Student: What surface of the target does this binder cover?

Tutor: The target is a cadherin repeat domain-containing protein from Aliivibrio fischeri. The binder, an antibody Fv, covers a short helical stretch and the strands and loops beside it, a surface mixing charged, polar and hydrophobic side chains.

Student: Here is the target: MGPVTDSNTAENTLSENAEVGTVVNITGLAVDPDGDEVSYKLSDADIAKGLFAIDATTGVVTLIGNLDHEVADSHSITIIATSTDGSTSQESFEITVTDADG

And the starting Fv: VH: QVQLQQSGPRLVRPSQTLSLTCAISGDSLSNRISVLSWIRQSPSRGLEWLGRTYNSPYFLDDYAVSVKSRITVNPDTSRNQFTLQLNSVTPEDTALYYCARLVAEEEDPDTMKEYWGQGTLVTVSS VL: QSALTQPASVSGSPGQSITISCTGTSSDIGAFNEVSWYQQHPDKAPKVLLYEVSKRPSGVSSRFSGSKSGNTASLTISGLQAEDQADYHCSSDNVGFERVFGGGTKLTVL

Modelled complex:
């Protein structure tokens, strides 16, 4: 299985005022050279943070919790990909949180 | 301080359902996502992970293949607890059962805390 | 049979450093950095010492450290103390998102 990449070319940036349900501009993509289906998951540590989720089929990352730039101006998530043949890959991605006091 | 307190029967007959409860004090399940797990320990198999739930509609539960057809882990946020149900038990299910909860530390969200219950010894016997 | 192999026992004297190994297949331990280590005293629940290979929860002594190379993770205890006498367990998520455990290691402090 190839490495997990971000197939969304937009910047990985969210305002601290972003609403729950906002699509983060990270879409996990791993390619299985044998064409097996790939599923996506976040690490347990990232799930427990309660900020982001990933769609197991599409790899699309969404915001599920409230951001606070004063607590953290960036977050790291680890996307784990597993194919039906049992092969796996993982990679970490950074998400930048912008200050809304403008 | 956060504590996990277990309750449930200590003797279960074969073919019945084992039900255990893990009650959480010092923190609320309704306020944040956590990883809620059941683990058992026996002399013959050591520590054996049974399953986890994330207490969230955004994530799928995971169960050990060995029990997947018989197990359910259910959060109950209104009672601040979660439960294990293991159907169709046999004497091989005799073990010391633990619940565990993984959450992010409030002061450092990149650091996790994992809390364990005190353990419940369950015997499956006629 | 445990998915992860640990030595059955290790021993050391107060003040020494000891290392406990945890070895599995690439699918049981090698693929991810989801290794945890637990200390268990007699008749007590396990207590987490390390998670994600080398991260310590708050309140865990810096005498406990961890590493992983390929399919082997290691727990190192420096400055061994009498209260370190306990069972030690490793765990990892495998490629099926199941958590698997080692068979445990009994540490004796002589």
């Amino acid at each position: 299985m190839g490495p997990v990449t971000d197939s969304n070319t937009a910047e990985n940036t969210l305002s601290e005022n972003a609403e729950v349900g906002t699509v983060v501009n990270i879409t996990g993509l791993a390619v299985d050279p044998d064409g097996d289906e790939v599923s996506y998951k976040l690490s347990d540590a990232d799930i427990a943070k309660g900020l982001f989720a990933i769609d197991a089929t599409t790899g699309v990352v969404t915001l599920i919790g409230n951001l606070d730039h004063e607590v953290a101006d960036s977050h790291s998530i680890t996307i784990i990909a597993t194919s039906t043949d049992g092969s796996t890959s993982q990679e970490s991605f950074e998400i930048t949180v912008t200050d809304a006091d403008g | 301080q956060v504590q996990l307190q277990q309750s449930g029967p200590r003797l279960v007959r074969p073919s019945q359902t084992l039900s255990l409860t893990c009650a959480i004090s010092g923190d609320s399940l309704s306020n944040r996502i956590s990883v809620l797990s059941w683990i058992r320990q026996s002399p013959s198999r050591g520590l054996e992970w049974l399953g986890r739930t994330y207490n969230s509609p955004y994530f799928l539960d995971d169960y050990a293949v060995s029990v997947k057809s018989r197990i359910t882990v259910n959060p109950d946020t209104s009672r601040n607890q979660f439960t294990l149900q293991l159907n169709s038990v046999t004497p091989e299910d005799t073990a010391l059962y633990y619940c565990a909860r993984l959450v992010a530390e409030e002061e450092d969200p990149d650091t996790m805390k994992e809390y364990w219950g005190q353990g419940t010894l369950v015997t499956v016997s006629s | 049979q445990s998915a992860l192999t640990q030595p059955a026992s290790v021993s050391g004297s107060p003040g020494q450093s000891i290392t406990i190994s945890c070895t599995g297949t690439s699918s049981d331990i090698g693929a991810f950095n989801e290794v945890s280590w637990y200390q268990q005293h007699p008749d007590k629940a396990p207590k987490v010492l390390l998670y994600e290979v080398s991260k310590r929860p708050s309140g865990v002594s810096s005498r406990f450290s961890g590493s992983k190379s390929g399919n082997t993770a290691s727990l190192t205890i420096s400055g061994l103390q009498a209260e370190d006498q306990a069972d030690y367990h490793c765990s990892s998520d495998n490629v099926g998102f199941e958590r698997v455990f080692g068979g445990g290691t009994k540490l004796t402090v002589l």

How should I read the comparisons?

Tutor: Every structure and outcome here is computed, with no laboratory measurement behind it. Each mutant is built on the incumbent, the best design so far, and compared with it. Binder residues are marked VH or VL, and numbering runs sequentially along each chain rather than following an antibody scheme.

Student: True or false: VL Phe97Leu would boost the binder's affinity for the target.

Tutor: False; predicted affinity stays level. This CDR-L3 phenylalanine rests against target Lys41 and Ile80. Leucine keeps only the Lys41 contact, and the salt bridge from VH Asp62 to that lysine also goes. A smaller hydrophobic side chain seems adequate, but the incumbent stays.

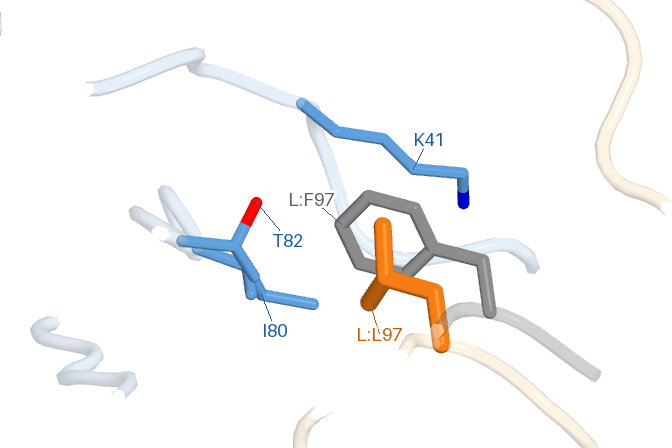
VL Phe97Leu beside target Lys41, Ile80 and Thr82, with the old side chain gray, the new one orange and target residues blue. Only one of the repeated predictions is pictured each time, with dashes for its possible hydrogen bonds; the text follows the consensus of the predictions, so the two can differ.

Student: Would VL Asn94Ala be a step backward for this binder?

Tutor: No, a predicted step forward, and this mutant becomes the incumbent. Neither residue at this CDR-L3 position touches the target consistently. However, neighbouring VL Asp93 no longer sits close to target Asp44. Less repulsion between those negative charges may help, though direct contacts do not explain the gain.

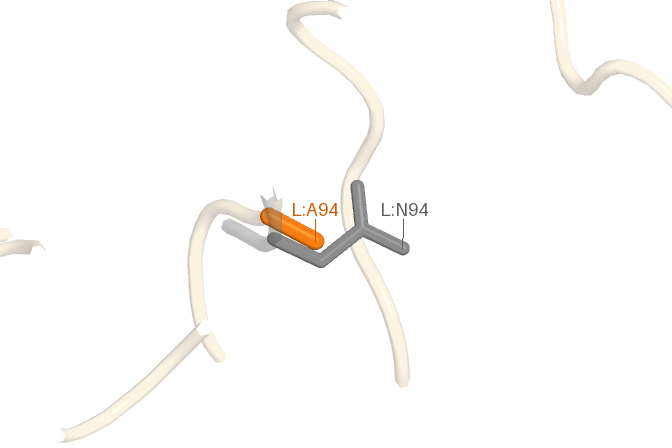
VL Asn94Ala, with no target residue near enough to be drawn.

Student: Categorise VL Gly96Lys: affinity-enhancing, affinity-reducing, or affinity-neutral.

Tutor: Affinity-neutral in the prediction. The CDR-L3 glycine only grazes target Thr82, and lysine merely brushes Thr82 and Thr84. The added charge finds no partner, so there appears to be little to gain. Glycine stays.

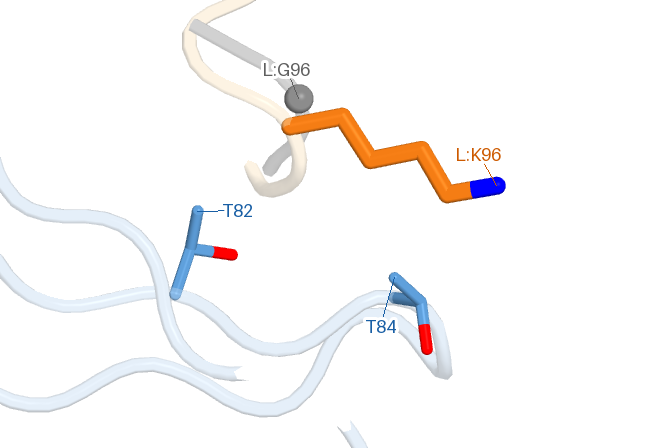
VL Gly96Lys beside target Thr82 and Thr84.

Student: True or false: VL Phe97Asp would raise affinity.

Tutor: False; modelled affinity holds steady. In the incumbent, the ring lies against target Lys41, Ile80 and Thr82. Aspartate trades that packing for a salt bridge to Lys41, while VL Ala31 gains packing and a backbone hydrogen bond with target Thr88. Meanwhile, VH Tyr54 and VH Asp62 lose their bonds to target Lys41, and VH Arg52 stops packing against target Asp44. Gains and losses plausibly cancel, and phenylalanine is kept.

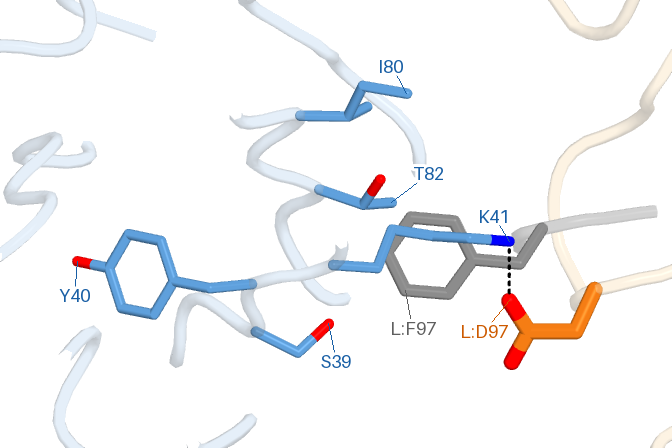
VL Phe97Asp among target Ser39, Tyr40, Lys41, Ile80 and Thr82.

Student: Would VL Phe97Pro be a step backward?

Tutor: Yes, predicted binding worsens. Proline gives up the ring's contacts and forms no lasting ones of its own. The same VH contacts disappear as with aspartate, and VL Asp93 again approaches target Asp44, although VL Ala31 picks up target Thr88. Leucine and aspartate both engage target Lys41, so the position may need some hold on that residue. Proline's rigid backbone could also distort the loop.

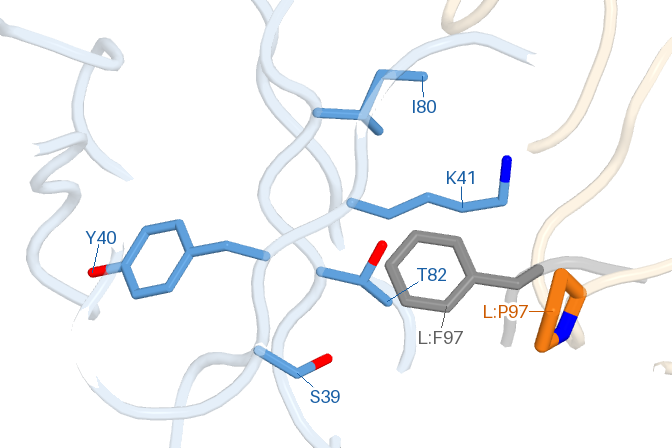
VL Phe97Pro among target Ser39, Tyr40, Lys41, Ile80 and Thr82.

Student: Is VH Tyr58Gly affinity-enhancing, affinity-reducing, or affinity-neutral?

Tutor: Affinity-neutral, as computed. Removing this CDR-H2 ring gives up contact with target Ala53 and Ile64. Elsewhere, VL Gly96 gains a backbone hydrogen bond to target Thr82, and VL Phe97 reaches target Ser39 and Tyr40. Either those gains compensate or the tyrosine contributes little. The incumbent is unchanged.

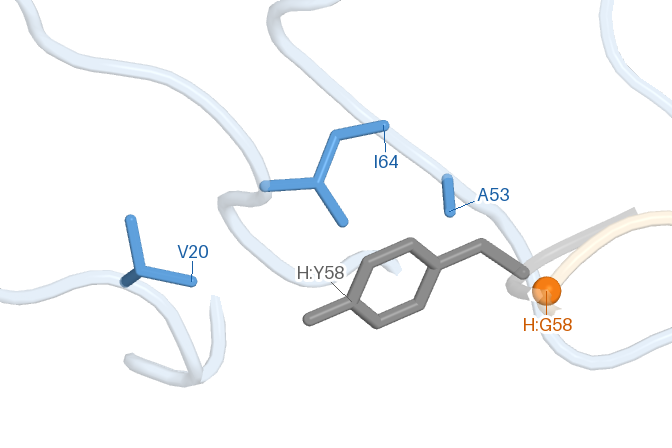
VH Tyr58Gly near target Val20, Ala53 and Ile64.

Student: True or false: VH Val35Arg would strengthen binding.

Tutor: False; expected affinity stays level. The CDR-H1 valine sits against target Asp44, and arginine forms a salt bridge there. But VH Arg52 loses its own bridge and packing with that aspartate, so one arginine seems simply to replace another. Small packing gains elsewhere come with loss of the VH Asp62 bridge and the return of VL Asp93 near target Asp44. Valine stays.

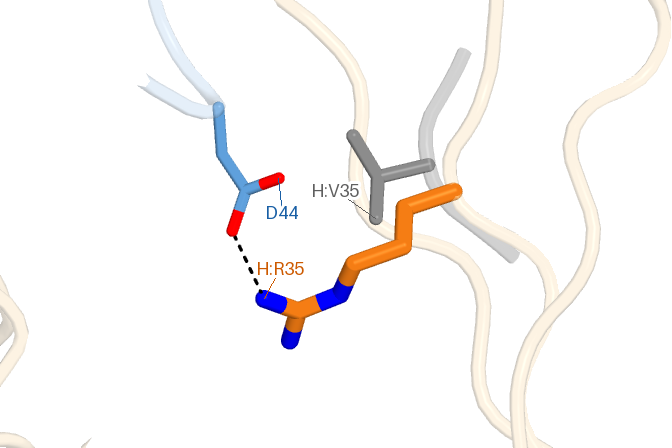
VH Val35Arg beside target Asp44.

Student: Would VH Tyr54Trp set this binder back?

Tutor: Yes, predicted binding worsens sharply. This CDR-H2 tyrosine hydrogen-bonds to target Lys41 and Asp44 while leaning on Ile47. Tryptophan keeps the hydrophobic contact but makes neither bond, and VL Asp93 comes near target Asp44. The larger ring presumably cannot put a polar group where the hydroxyl sits.

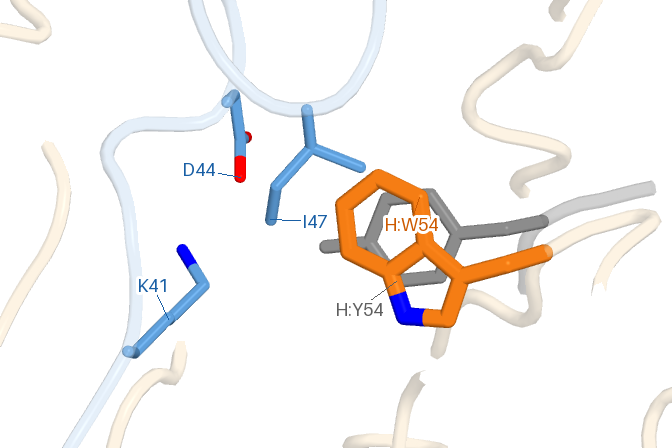
VH Tyr54Trp beside target Lys41, Asp44 and Ile47.

Student: Categorise VH Tyr54Leu: does it enhance affinity, reduce it, or leave it alone?

Tutor: Strongly affinity-reducing, by prediction. Leucine also retains target Ile47 and loses the hydrogen bonds, and VH Arg52 no longer packs against target Asp44. With a larger and a smaller replacement faring alike, the likely explanation is the missing hydroxyl, which can accept a hydrogen bond from lysine while donating one to aspartate.

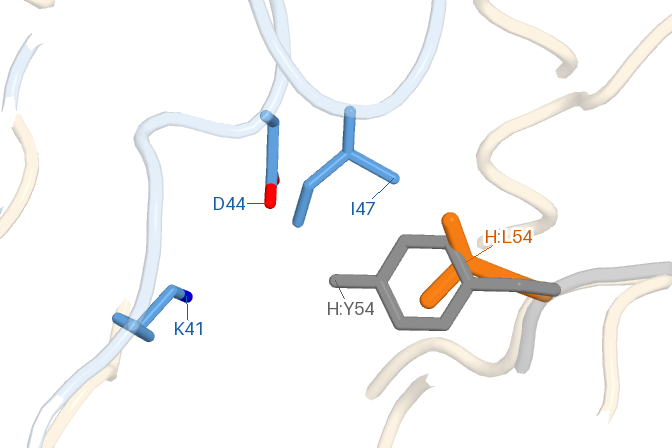
VH Tyr54Leu beside target Lys41, Asp44 and Ile47.

Student: True or false: VH Ile33Tyr would boost affinity.

Tutor: False; computed affinity goes down. The CDR-H1 isoleucine nestles against target Ile47 and Gly50. Tyrosine keeps Gly50 and reaches target Ile64, but leaves Ile47. A compact, branched side chain probably fits this end of the helix better than a long, flat ring.

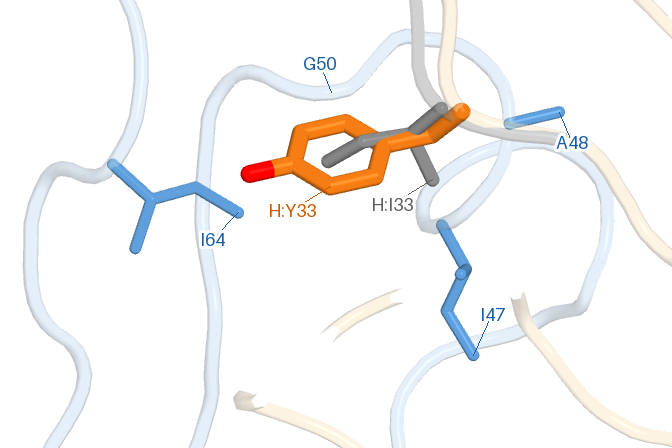
VH Ile33Tyr near target Ile47, Ala48, Gly50 and Ile64.

Student: Would VL Val95Ala be a step backward?

Tutor: No, it is modelled as a step forward, and it joins VL Asn94Ala in the incumbent. The CDR-L3 valine contacts target Gly86 and Thr88, whereas alanine contacts only Gly86. Yet VL Phe97 now extends onto target Ser39 and Tyr40. Trimming the side chain may let the loop settle more closely against the strands.

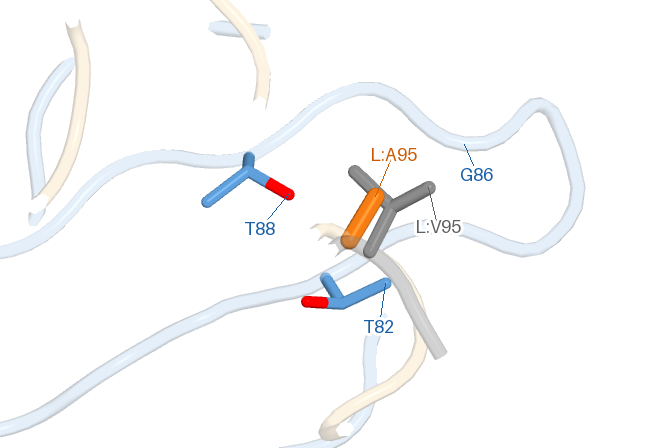
VL Val95Ala near target Thr82, Gly86 and Thr88.

Student: Categorise VL Ala95Gly: enhancing, reducing, or neutral for affinity.

Tutor: Predicted to be affinity-reducing, so alanine stays. Its contact with target Gly86 gives way to a glancing touch on Gly86 and Thr88. VH Leu102 gains target Asp44, but VL Phe97 leaves target Ser39, and target Lys41 loses its packing with VH Tyr54 and its bridge to VH Asp62. A methyl group seems enough to seat the loop without valine's bulk or glycine's flexibility.

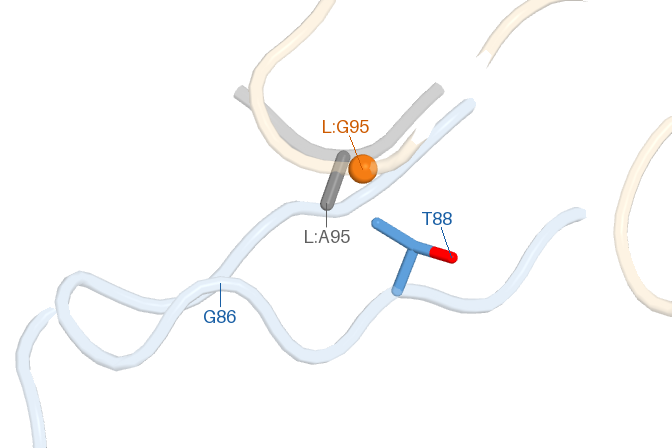
VL Ala95Gly beside target Gly86 and Thr88.

Student: True or false: VH Pro109Val would tighten binding.

Tutor: False; predicted affinity is about the same. This CDR-H3 proline hardly reaches target Lys49, while valine rests against it. Extra contact with a flexible lysine, already engaged by VH Asp110 and VH Met112, may be worth little.

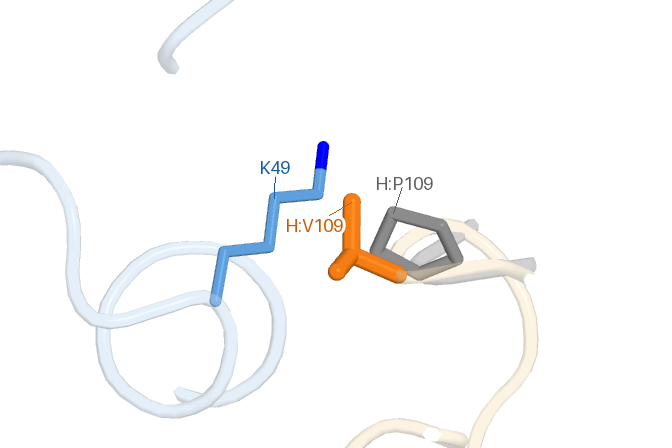
VH Pro109Val beside target Lys49.

Student: Would VH Pro109Tyr be a step backward?

Tutor: No, the prediction is more like standing still. Tyrosine spreads over target Lys49, Leu51, Val71 and His75, well beyond proline's reach, while VL Ala95 loses target Gly86. The contacts do not clearly explain why the broader footprint brings no benefit. Proline remains.

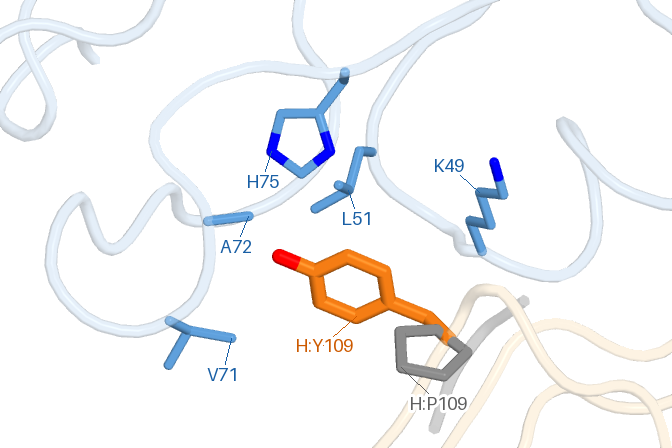
VH Pro109Tyr near target Lys49, Leu51, Val71, Ala72 and His75.

Student: Which category fits VH Phe59Leu: affinity-enhancing, affinity-reducing, or affinity-neutral?

Tutor: Affinity-reducing, with a large computed drop. The CDR-H2 phenylalanine spans a hydrophobic patch of target Ile47, Ala53 and Ile64, and leucine reaches only Ile47. At target Asp44, packing from VH Arg52 is lost and VL Asp93 draws near. Hydrophobicity alone seems insufficient; covering this patch probably takes the ring's breadth.

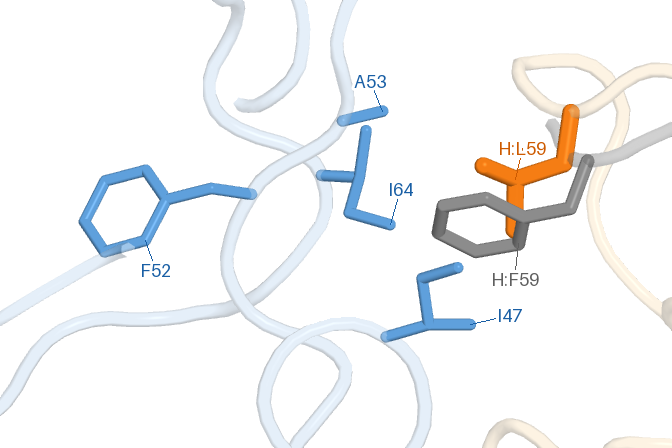
VH Phe59Leu among target Ile47, Phe52, Ala53 and Ile64.

Student: True or false: VL Phe32Leu would boost affinity.

Tutor: True, predicted affinity goes up, and this mutant becomes the incumbent. The CDR-L1 phenylalanine touches target Ile80 and Thr88; leucine keeps both and adds Ser89 and Gln90. VL Ser27 gains hydrogen bonds with target Gly86 and Thr88, each involving backbone, and VH Leu102 meets target Asp44. The smaller side chain may let CDR-L1 lie closer along the strand, outweighing the loss of VH Tyr54 packing and the VH Asp62 bridge at target Lys41.

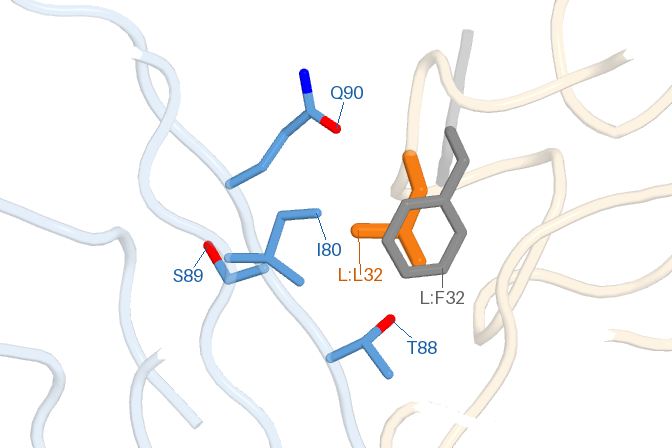
VL Phe32Leu beside target Ile80, Thr88, Ser89 and Gln90.

Student: Which design comes out best overall?

Tutor: VL Phe32Leu + Asn94Ala + Val95Ala, with VH unchanged, which is predicted to bind far better than the start. Its sequence is: VH: QVQLQQSGPRLVRPSQTLSLTCAISGDSLSNRISVLSWIRQSPSRGLEWLGRTYNSPYFLDDYAVSVKSRITVNPDTSRNQFTLQLNSVTPEDTALYYCARLVAEEEDPDTMKEYWGQGTLVTVSS VL: QSALTQPASVSGSPGQSITISCTGTSSDIGALNEVSWYQQHPDKAPKVLLYEVSKRPSGVSSRFSGSKSGNTASLTISGLQAEDQADYHCSSDAAGFERVFGGGTKLTVL

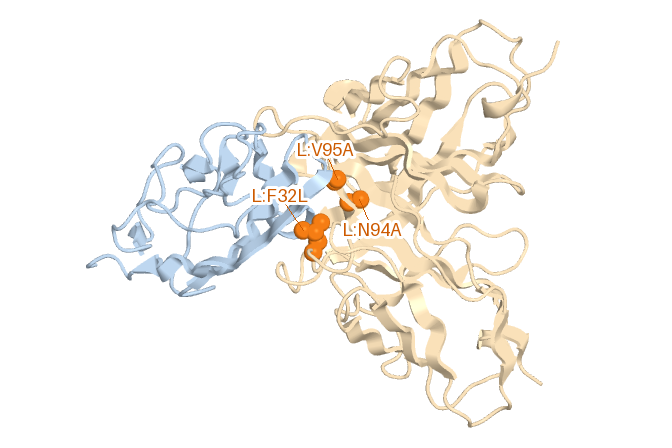
The whole final complex, with the target pale blue, the binder pale orange and side chains that differ from the start as orange spheres.

Student: So what does this target want from a binder?

Tutor: In VH, the predictions favor Tyr54, hydrogen-bonding to target Lys41 and Asp44, and Phe59, covering target Ile47, Ala53 and Ile64. Replacing either costs the most. They also prefer branched VH Ile33 against target Ile47. Salt bridges from VH Arg52 to target Asp44 and from VH Asp110 to target Lys41 accompany these contacts, though no mutant isolates their value.

In VL, they favor modest side chains near the target's strands: leucine at 32 and alanine at 94 and 95. VL position 97 accepts phenylalanine, leucine or aspartate, all of which engage target Lys41.

They argue against glycine at VL 95, proline at VL 97 and tyrosine at VH 33. Added positive charge at VH 35 or VL 96, or more bulk at VH 109, brings no predicted gain. The favored binder keeps VH Tyr54 and VH Phe59 and trims its VL loops, while leaving a methyl group at VL 95.